A phenylalanine on a loop, with a helical tryptophan nearby, marks this site on the chi subunit of DNA polymerase III from Pseudomonadota. All structures and binding outcomes described here were computed, not measured.

Target sequence: MGDVYFYHLTRSPLEVTLPMLVERSLRAGWHVAIRARDRERLGWLDEKLWLGPDDGFLAHGIAGGPHDALQPVLLTTGQERANDAQCLMAVDGAAVNASECADLARVCILFDGNDAAAVDRARGQWKELTDAGAGAQYWSEEGGGWRKKAEKQPG

Starting 64-residue minibinder: LPKKKKYLVYFEFETGGRGGAPNLLARSPAEARRMGEKALRAFFKAARVPYPKKMKVNVYQLPN

Structure prediction before any mutation:
Amino acid sequence: MGDVYFYHLTRSPLEVTLPMLVERSLRAGWHVAIRARDRERLGWLDEKLWLGPDDGFLAHGIAGGPHDALQPVLLTTGQERANDAQCLMAVDGAAVNASECADLARVCILFDGNDAAAVDRARGQWKELTDAGAGAQYWSEEGGGWRKKAEKQPG
Amino acid sequence: LPKKKKYLVYFEFETGGRGGAPNLLARSPAEARRMGEKALRAFFKAARVPYPKKMKVNVYQLPN
Repeated sequence: MGDVYFYHLTRSPLEVTLPMLVERSLRAGWHVAIRARDRERLGWLDEKLWLGPDDGFLAHGIAGGPHDALQPVLLTTGQERANDAQCLMAVDGAAVNASECADLARVCILFDGNDAAAVDRARGQWKELTDAGAGAQYWSEEGGGWRKKAEKQPG
Repeated sequence: LPKKKKYLVYFEFETGGRGGAPNLLARSPAEARRMGEKALRAFFKAARVPYPKKMKVNVYQLPN
């Protein structure tokens, strides 16, 4: 069981940070599910996932097809992980259940640190998940790199 | 000595998955395709998922 990781995005926006985290997760041996709140946002993410480095290739699929189980990276608006992802990446306030934090190897919550409403939603998610017993880490890009700003132990 | 040009390259796999690069620098469409295949084979290897047997590959040269 891993901690839930909160990424307070400032210098590096979602479309830069998300592909980097996906690559790291795959190197760790994890398949990835990326959860967004709605289909419009999902379409935007689909487009952006192949706009990493100019020679970067990130294979992914959108949930709902007959071969979801074969996608190393699966984009969804739902709660199911049809590709058996060990890593969940929730963007833009997409819901995360406490049971997912207990059951998965990694849960990442990415939010726009320059958007006060997004920060407030992330703080609410932090409280809800940690009140349910999840361990959590809060990461921010302040000071020229990613720094752990806060940590809560499971239990 | 051909000059590098920009290519939009994307693969559409029989599994419904997709992968591509919007501004790949290559010296020919054939080189762009080979670069994409190499990168995607490495991606599926790292993900421990078999590389799909069938795919459609699209290569388009972009304006400067």

The binder laid two strands across the target's Trp50 and Phe57, while its first helix covered Phe57, Leu26 and Pro72. Each trial was compared with the parent, the best design up to that point.

Trial 1 made Y10Q in the first strand, where the tyrosine had no stable contact with the target. On this prediction, the mutation made binding stronger, and it was kept. Gln10 lay against the target's Trp50 and hydrogen-bonded to its backbone, while binder Phe11 and Phe13 reached target Phe57 and Ala59. Shedding the bulky ring may have let the strand settle.

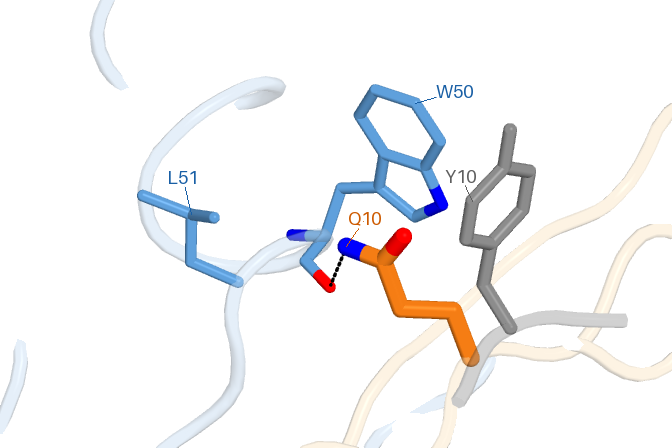
Y10Q beside Trp50 and Leu51, with the old side chain gray, the new one orange and target residues blue. In every panel, a dashed line is a polar contact in that particular model; some don't hold up in repeat predictions, and the text doesn't count them.

Trial 2 was N23T+F43Y. Asn23, in the second strand, had hydrogen-bonded to target Asp54, and the helix's Phe43 had nestled among target Leu26, Phe57, Leu58, Ala59 and Pro72. The pair sharply reduced predicted affinity, and the binder could no longer be placed reliably. A hydroxyl may be unwelcome in that nonpolar patch, though either mutation could have been responsible.

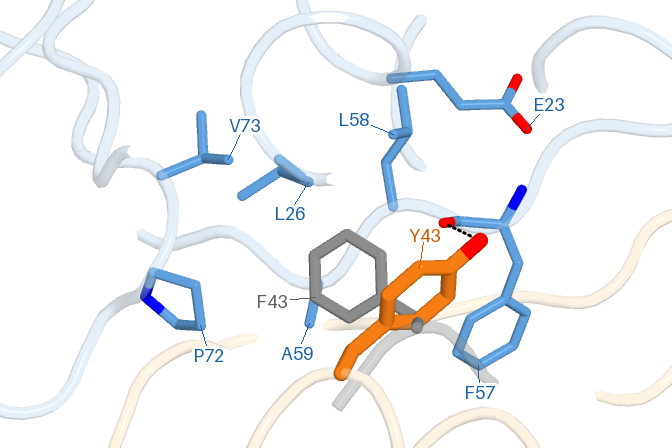
F43Y among the target's Leu26, Phe57, Leu58, Ala59 and Pro72.

In trial 3, Q10W replaced the glutamine bonded to the target's Trp50. Per the model, it probably lowered affinity. The new ring touched Trp50 without the hydrogen bond, and binder Phe11 and Phe13 let go of target Phe57 and Ala59, suggesting that bulk here unseated the strand.

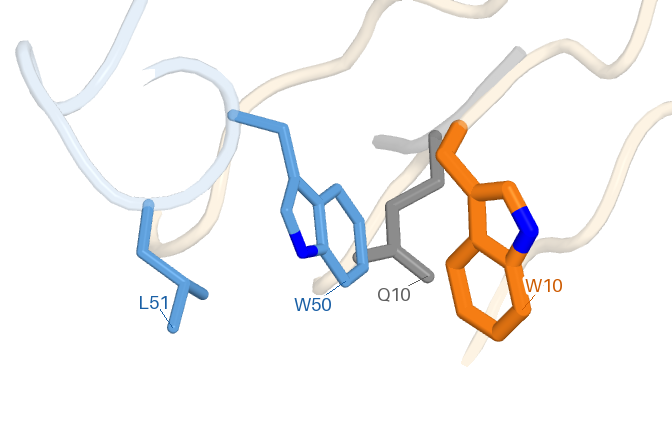
Q10W next to the target's Trp50 and Leu51.

Trial 4, A46L, changed a helix alanine that only grazed target Leu26. Judged against the parent, the computed effect was a large improvement, and the mutation was carried forward. Leu46 rested on both Leu26 and Arg27 of the target, presumably covering nonpolar surface beyond a methyl group's reach.

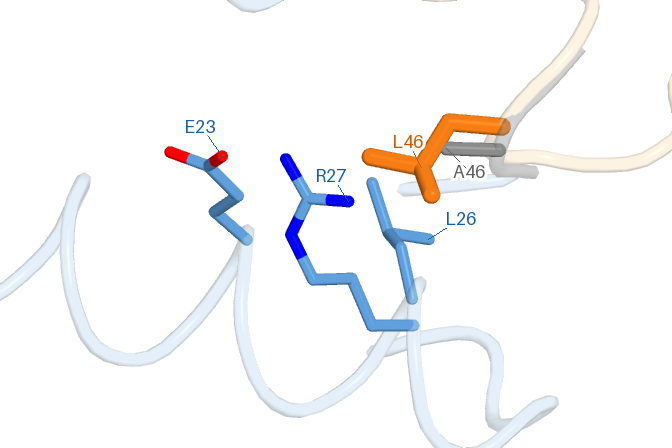
A46L facing the target's Glu23, Leu26 and Arg27.

Trial 5, L8M+L46R, exchanged the first-strand leucine on target Leu51 and the helix leucine on target Leu26 and Arg27. With both applied, binding was expected to weaken. Met8 found no lasting partner, and Arg46 traded the leucine's packing for a salt bridge to target Glu23. Binder Gln10 also lost its hydrogen bond. The new charge pair apparently could not repay the combined losses.

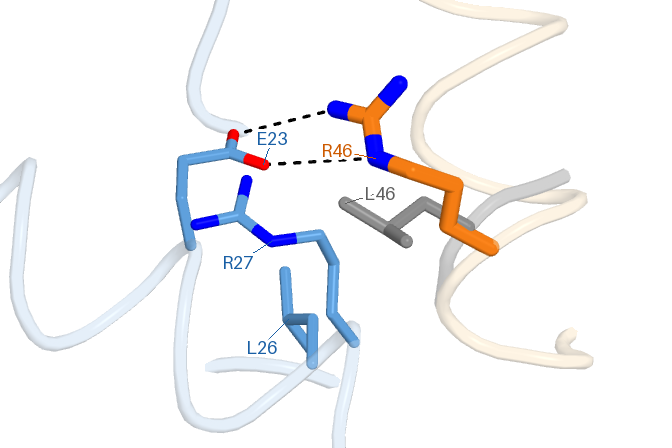
L46R with the target's Glu23, Leu26 and Arg27.

Trial 6 was R18G+A47Y. Second-strand Arg18 had a salt bridge to target Asp46, contact with Trp50 and backbone hydrogen bonds to His60. Helix residue Ala47 touched target Leu26 and Pro72, its backbone bonding to His31. The prediction was weaker binding. Gly18 retained only the backbone bonds, while Tyr47 took over target Leu26 and Arg27 and binder Leu46 lost both. Either the missing arginine or the displaced leucine could explain the decline.

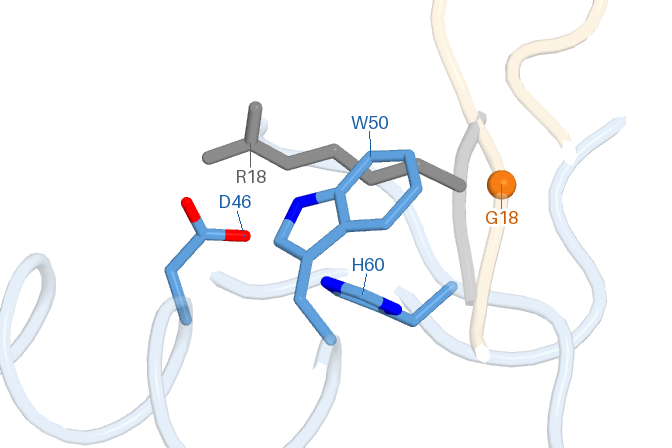
R18G near the target's Asp46, Trp50 and His60.

Trial 7 applied G20I to a second-strand glycine whose backbone bonded to that of target Trp50. The substitution greatly reduced modelled affinity. Ile20 pressed on target Leu51 and Gly52, its backbone bond switched to Leu58, and binder Leu8 came off Leu51. Making room for a side chain seems to have shifted the strand.

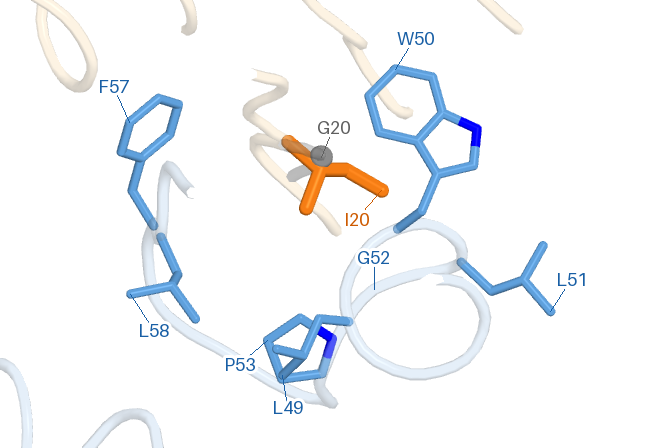
G20I amid the target's Trp50, Leu51, Gly52 and Leu58.

Trial 8, R18F+L46Y, put aromatic rings in place of the arginine on target Asp46, Trp50 and His60 and the leucine on target Leu26 and Arg27. According to the model, affinity probably fell steeply. No dependable bound arrangement emerged, so contacts could not apportion blame, although phenylalanine cannot form the arginine's salt bridge.

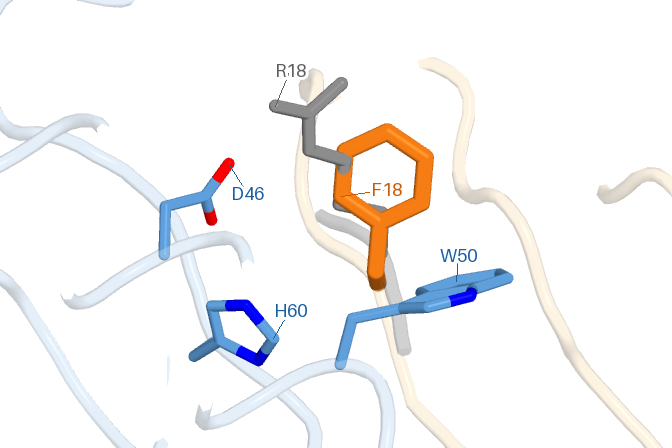
R18F alongside the target's Asp46, Trp50 and His60.

In trial 9, T15E altered a loop threonine that touched target His67 and bonded through its backbone to Gln71. Against the parent, the predicted effect was neutral, and the threonine stayed. Glu15 preserved both interactions and also reached target Leu70. A backbone bond plausibly cares little which side chain is attached.

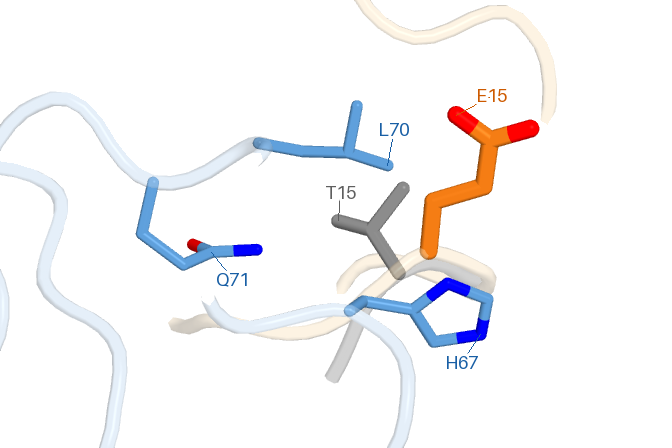
T15E by the target's His67, Leu70 and Gln71.

Trial 10, G20W+L46H, replaced the glycine bonded to target Trp50 and the leucine covering target Leu26 and Arg27. With these in place, binding was expected to weaken severely. The model found no convincing way to dock the binder. Crowding at the glycine and poorer nonpolar packing at the leucine were both plausible causes.

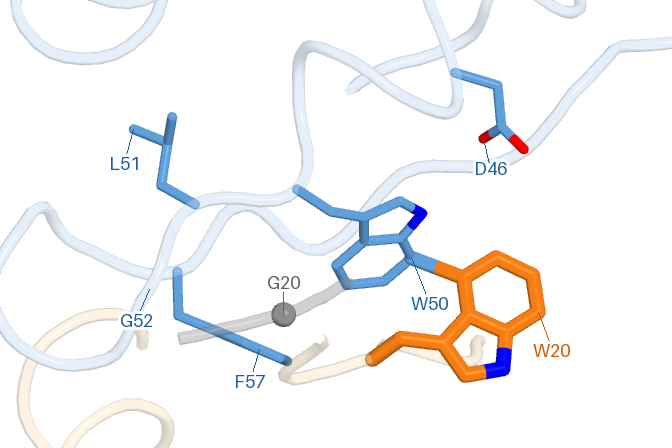
G20W with the target's Trp50, Leu51, Gly52 and Phe57.

Trial 11 made A39K+L40A in the helix, where Ala39 had brushed target Phe57 and Leu40 had leaned on it. On this prediction, the pair made binding stronger, and it became the parent. Lys39 lay along Phe57 and formed a salt bridge with target Asp55, while Ala40 still touched the ring. Lysine's hydrocarbon stem and charged tip would suit an aromatic beside an acid, but neither mutation was tested alone.

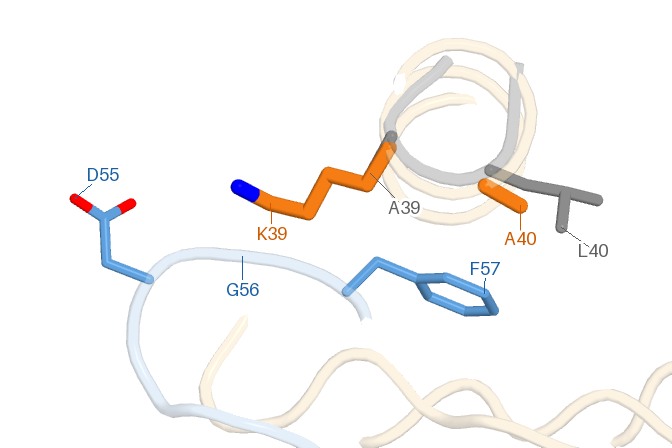
A39K+L40A over the target's Asp55, Gly56 and Phe57.

Trial 12, G16I, changed a second-strand glycine that skimmed target His60 and Gln71. The substitution was about neutral for computed affinity and was not retained. Ile16 met target Leu70 and Pro72, but binder Arg18, Pro22 and Lys39 gave up some packing, so gains and losses may have cancelled.

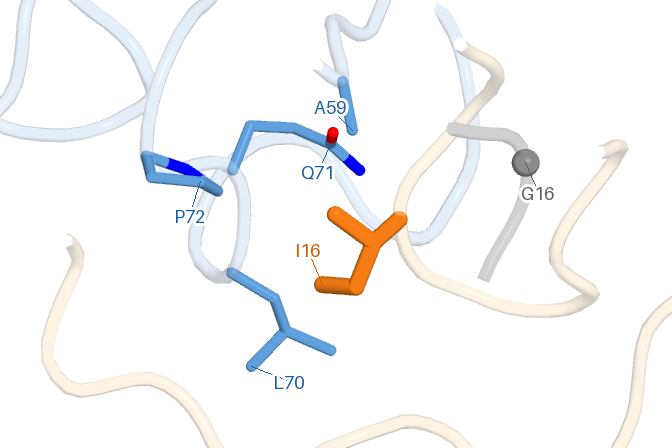
G16I near the target's Leu70, Gln71 and Pro72, with the old binder superposed on the new pose.

Trial 13 was E12L+R48M. First-strand Glu12 had rested on target Trp50, and loop residue Arg48 had hydrogen-bonded to the backbone of target Leu26. Per the model, the pair probably did not alter affinity, and the parent stood. Leu12 still touched Trp50, whereas Met48 held nothing consistently, hinting that the arginine's bond was dispensable.

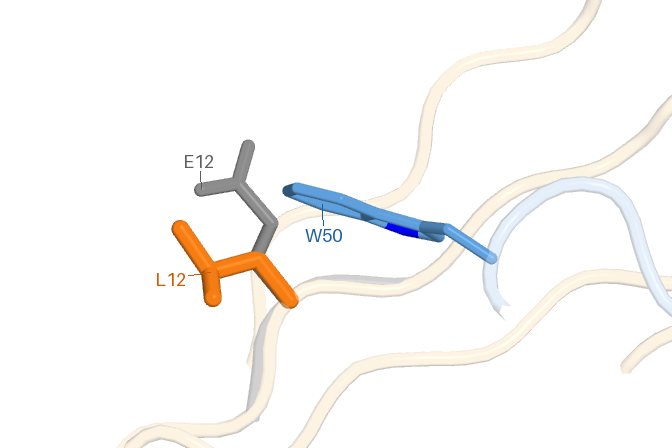
E12L against the target's Trp50.

In trial 14, Q10G removed the side chain that touched target Trp50 and bonded to its backbone. Relative to the parent, the modelled effect was neutral, and glutamine remained. Gly10 scarcely reached Trp50, but binder Leu8 and Tyr60 now did. The glutamine's hydrogen bond therefore looked replaceable, and its advantage over tyrosine may have come mostly from reduced bulk.

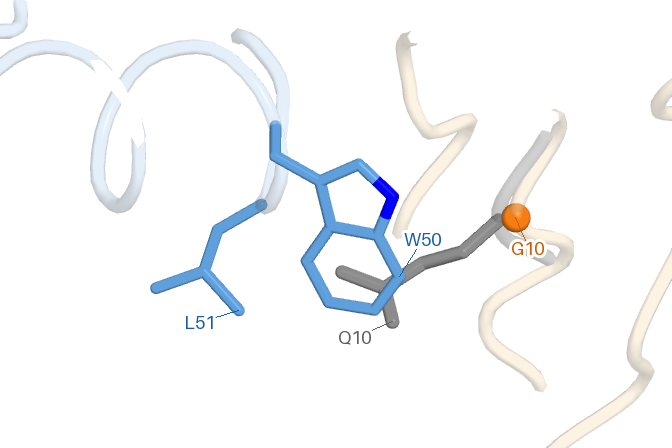
Q10G beside the target's Trp50 and Leu51.

Trial 15, Q10I, exchanged that same glutamine on target Trp50 for isoleucine. Binding was expected to weaken. Ile10 touched Trp50 without hydrogen-bonding to it, and binder Phe11 lost its own backbone bond to that residue. Like the aromatic rings, a branched hydrophobe probably hindered the strand's approach.

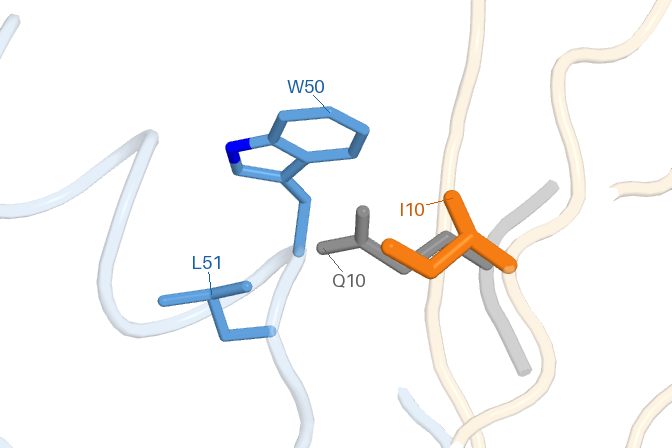
Q10I facing the target's Trp50 and Leu51.

Trial 16, A47M, lengthened the helix alanine that contacted target Leu26, Pro72 and His31. On this prediction, binding was essentially no different, and the mutation was left out. Met47 kept the same partners, with some reshuffling elsewhere, perhaps because its flexible chain could bend clear of binder Leu46.

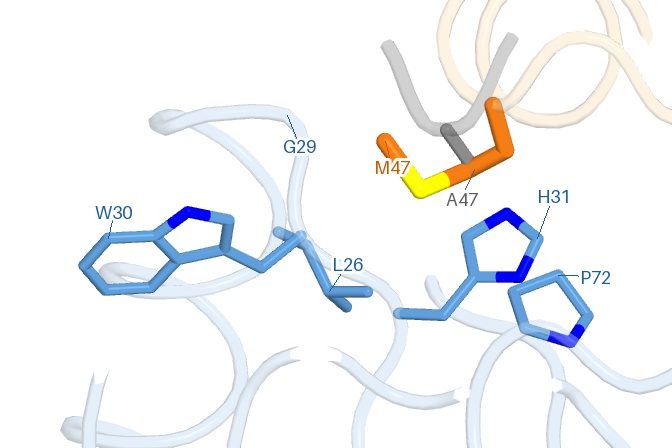
A47M among the target's Leu26, His31 and Pro72.

The best design was that of trial 11, carrying Y10Q+A39K+L40A+A46L, and it was predicted to bind far better than the start.

Its sequence: LPKKKKYLVQFEFETGGRGGAPNLLARSPAEARRMGEKKARAFFKLARVPYPKKMKVNVYQLPN

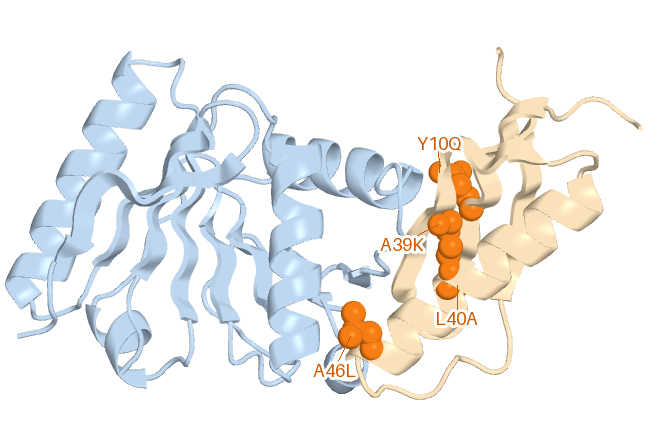
The whole final complex, with the target pale blue, the binder pale orange and side chains that differ from the start as orange spheres.

The predictions favored a binder helix with a largely nonpolar face: Phe43 in the patch between target Leu26, Phe57 and Pro72, and Leu46, the clearest single gain, on target Leu26 and Arg27. They also favored Lys39 together with Ala40, covering target Phe57 and pairing with Asp55. Binder position 47 accepted alanine or methionine.

Along the binder's strands, they favored leaving room around target Trp50, with glycine at position 20 and glutamine or glycine at 10, avoiding bulky hydrophobes at either. Binder Arg18, which engaged target Asp46 and His60, looked worth keeping, as did Asn23 and Leu8, although these and Phe43 were changed only in double mutants. Extra contact with target Leu70 from binder positions 15 or 16 brought no predicted benefit.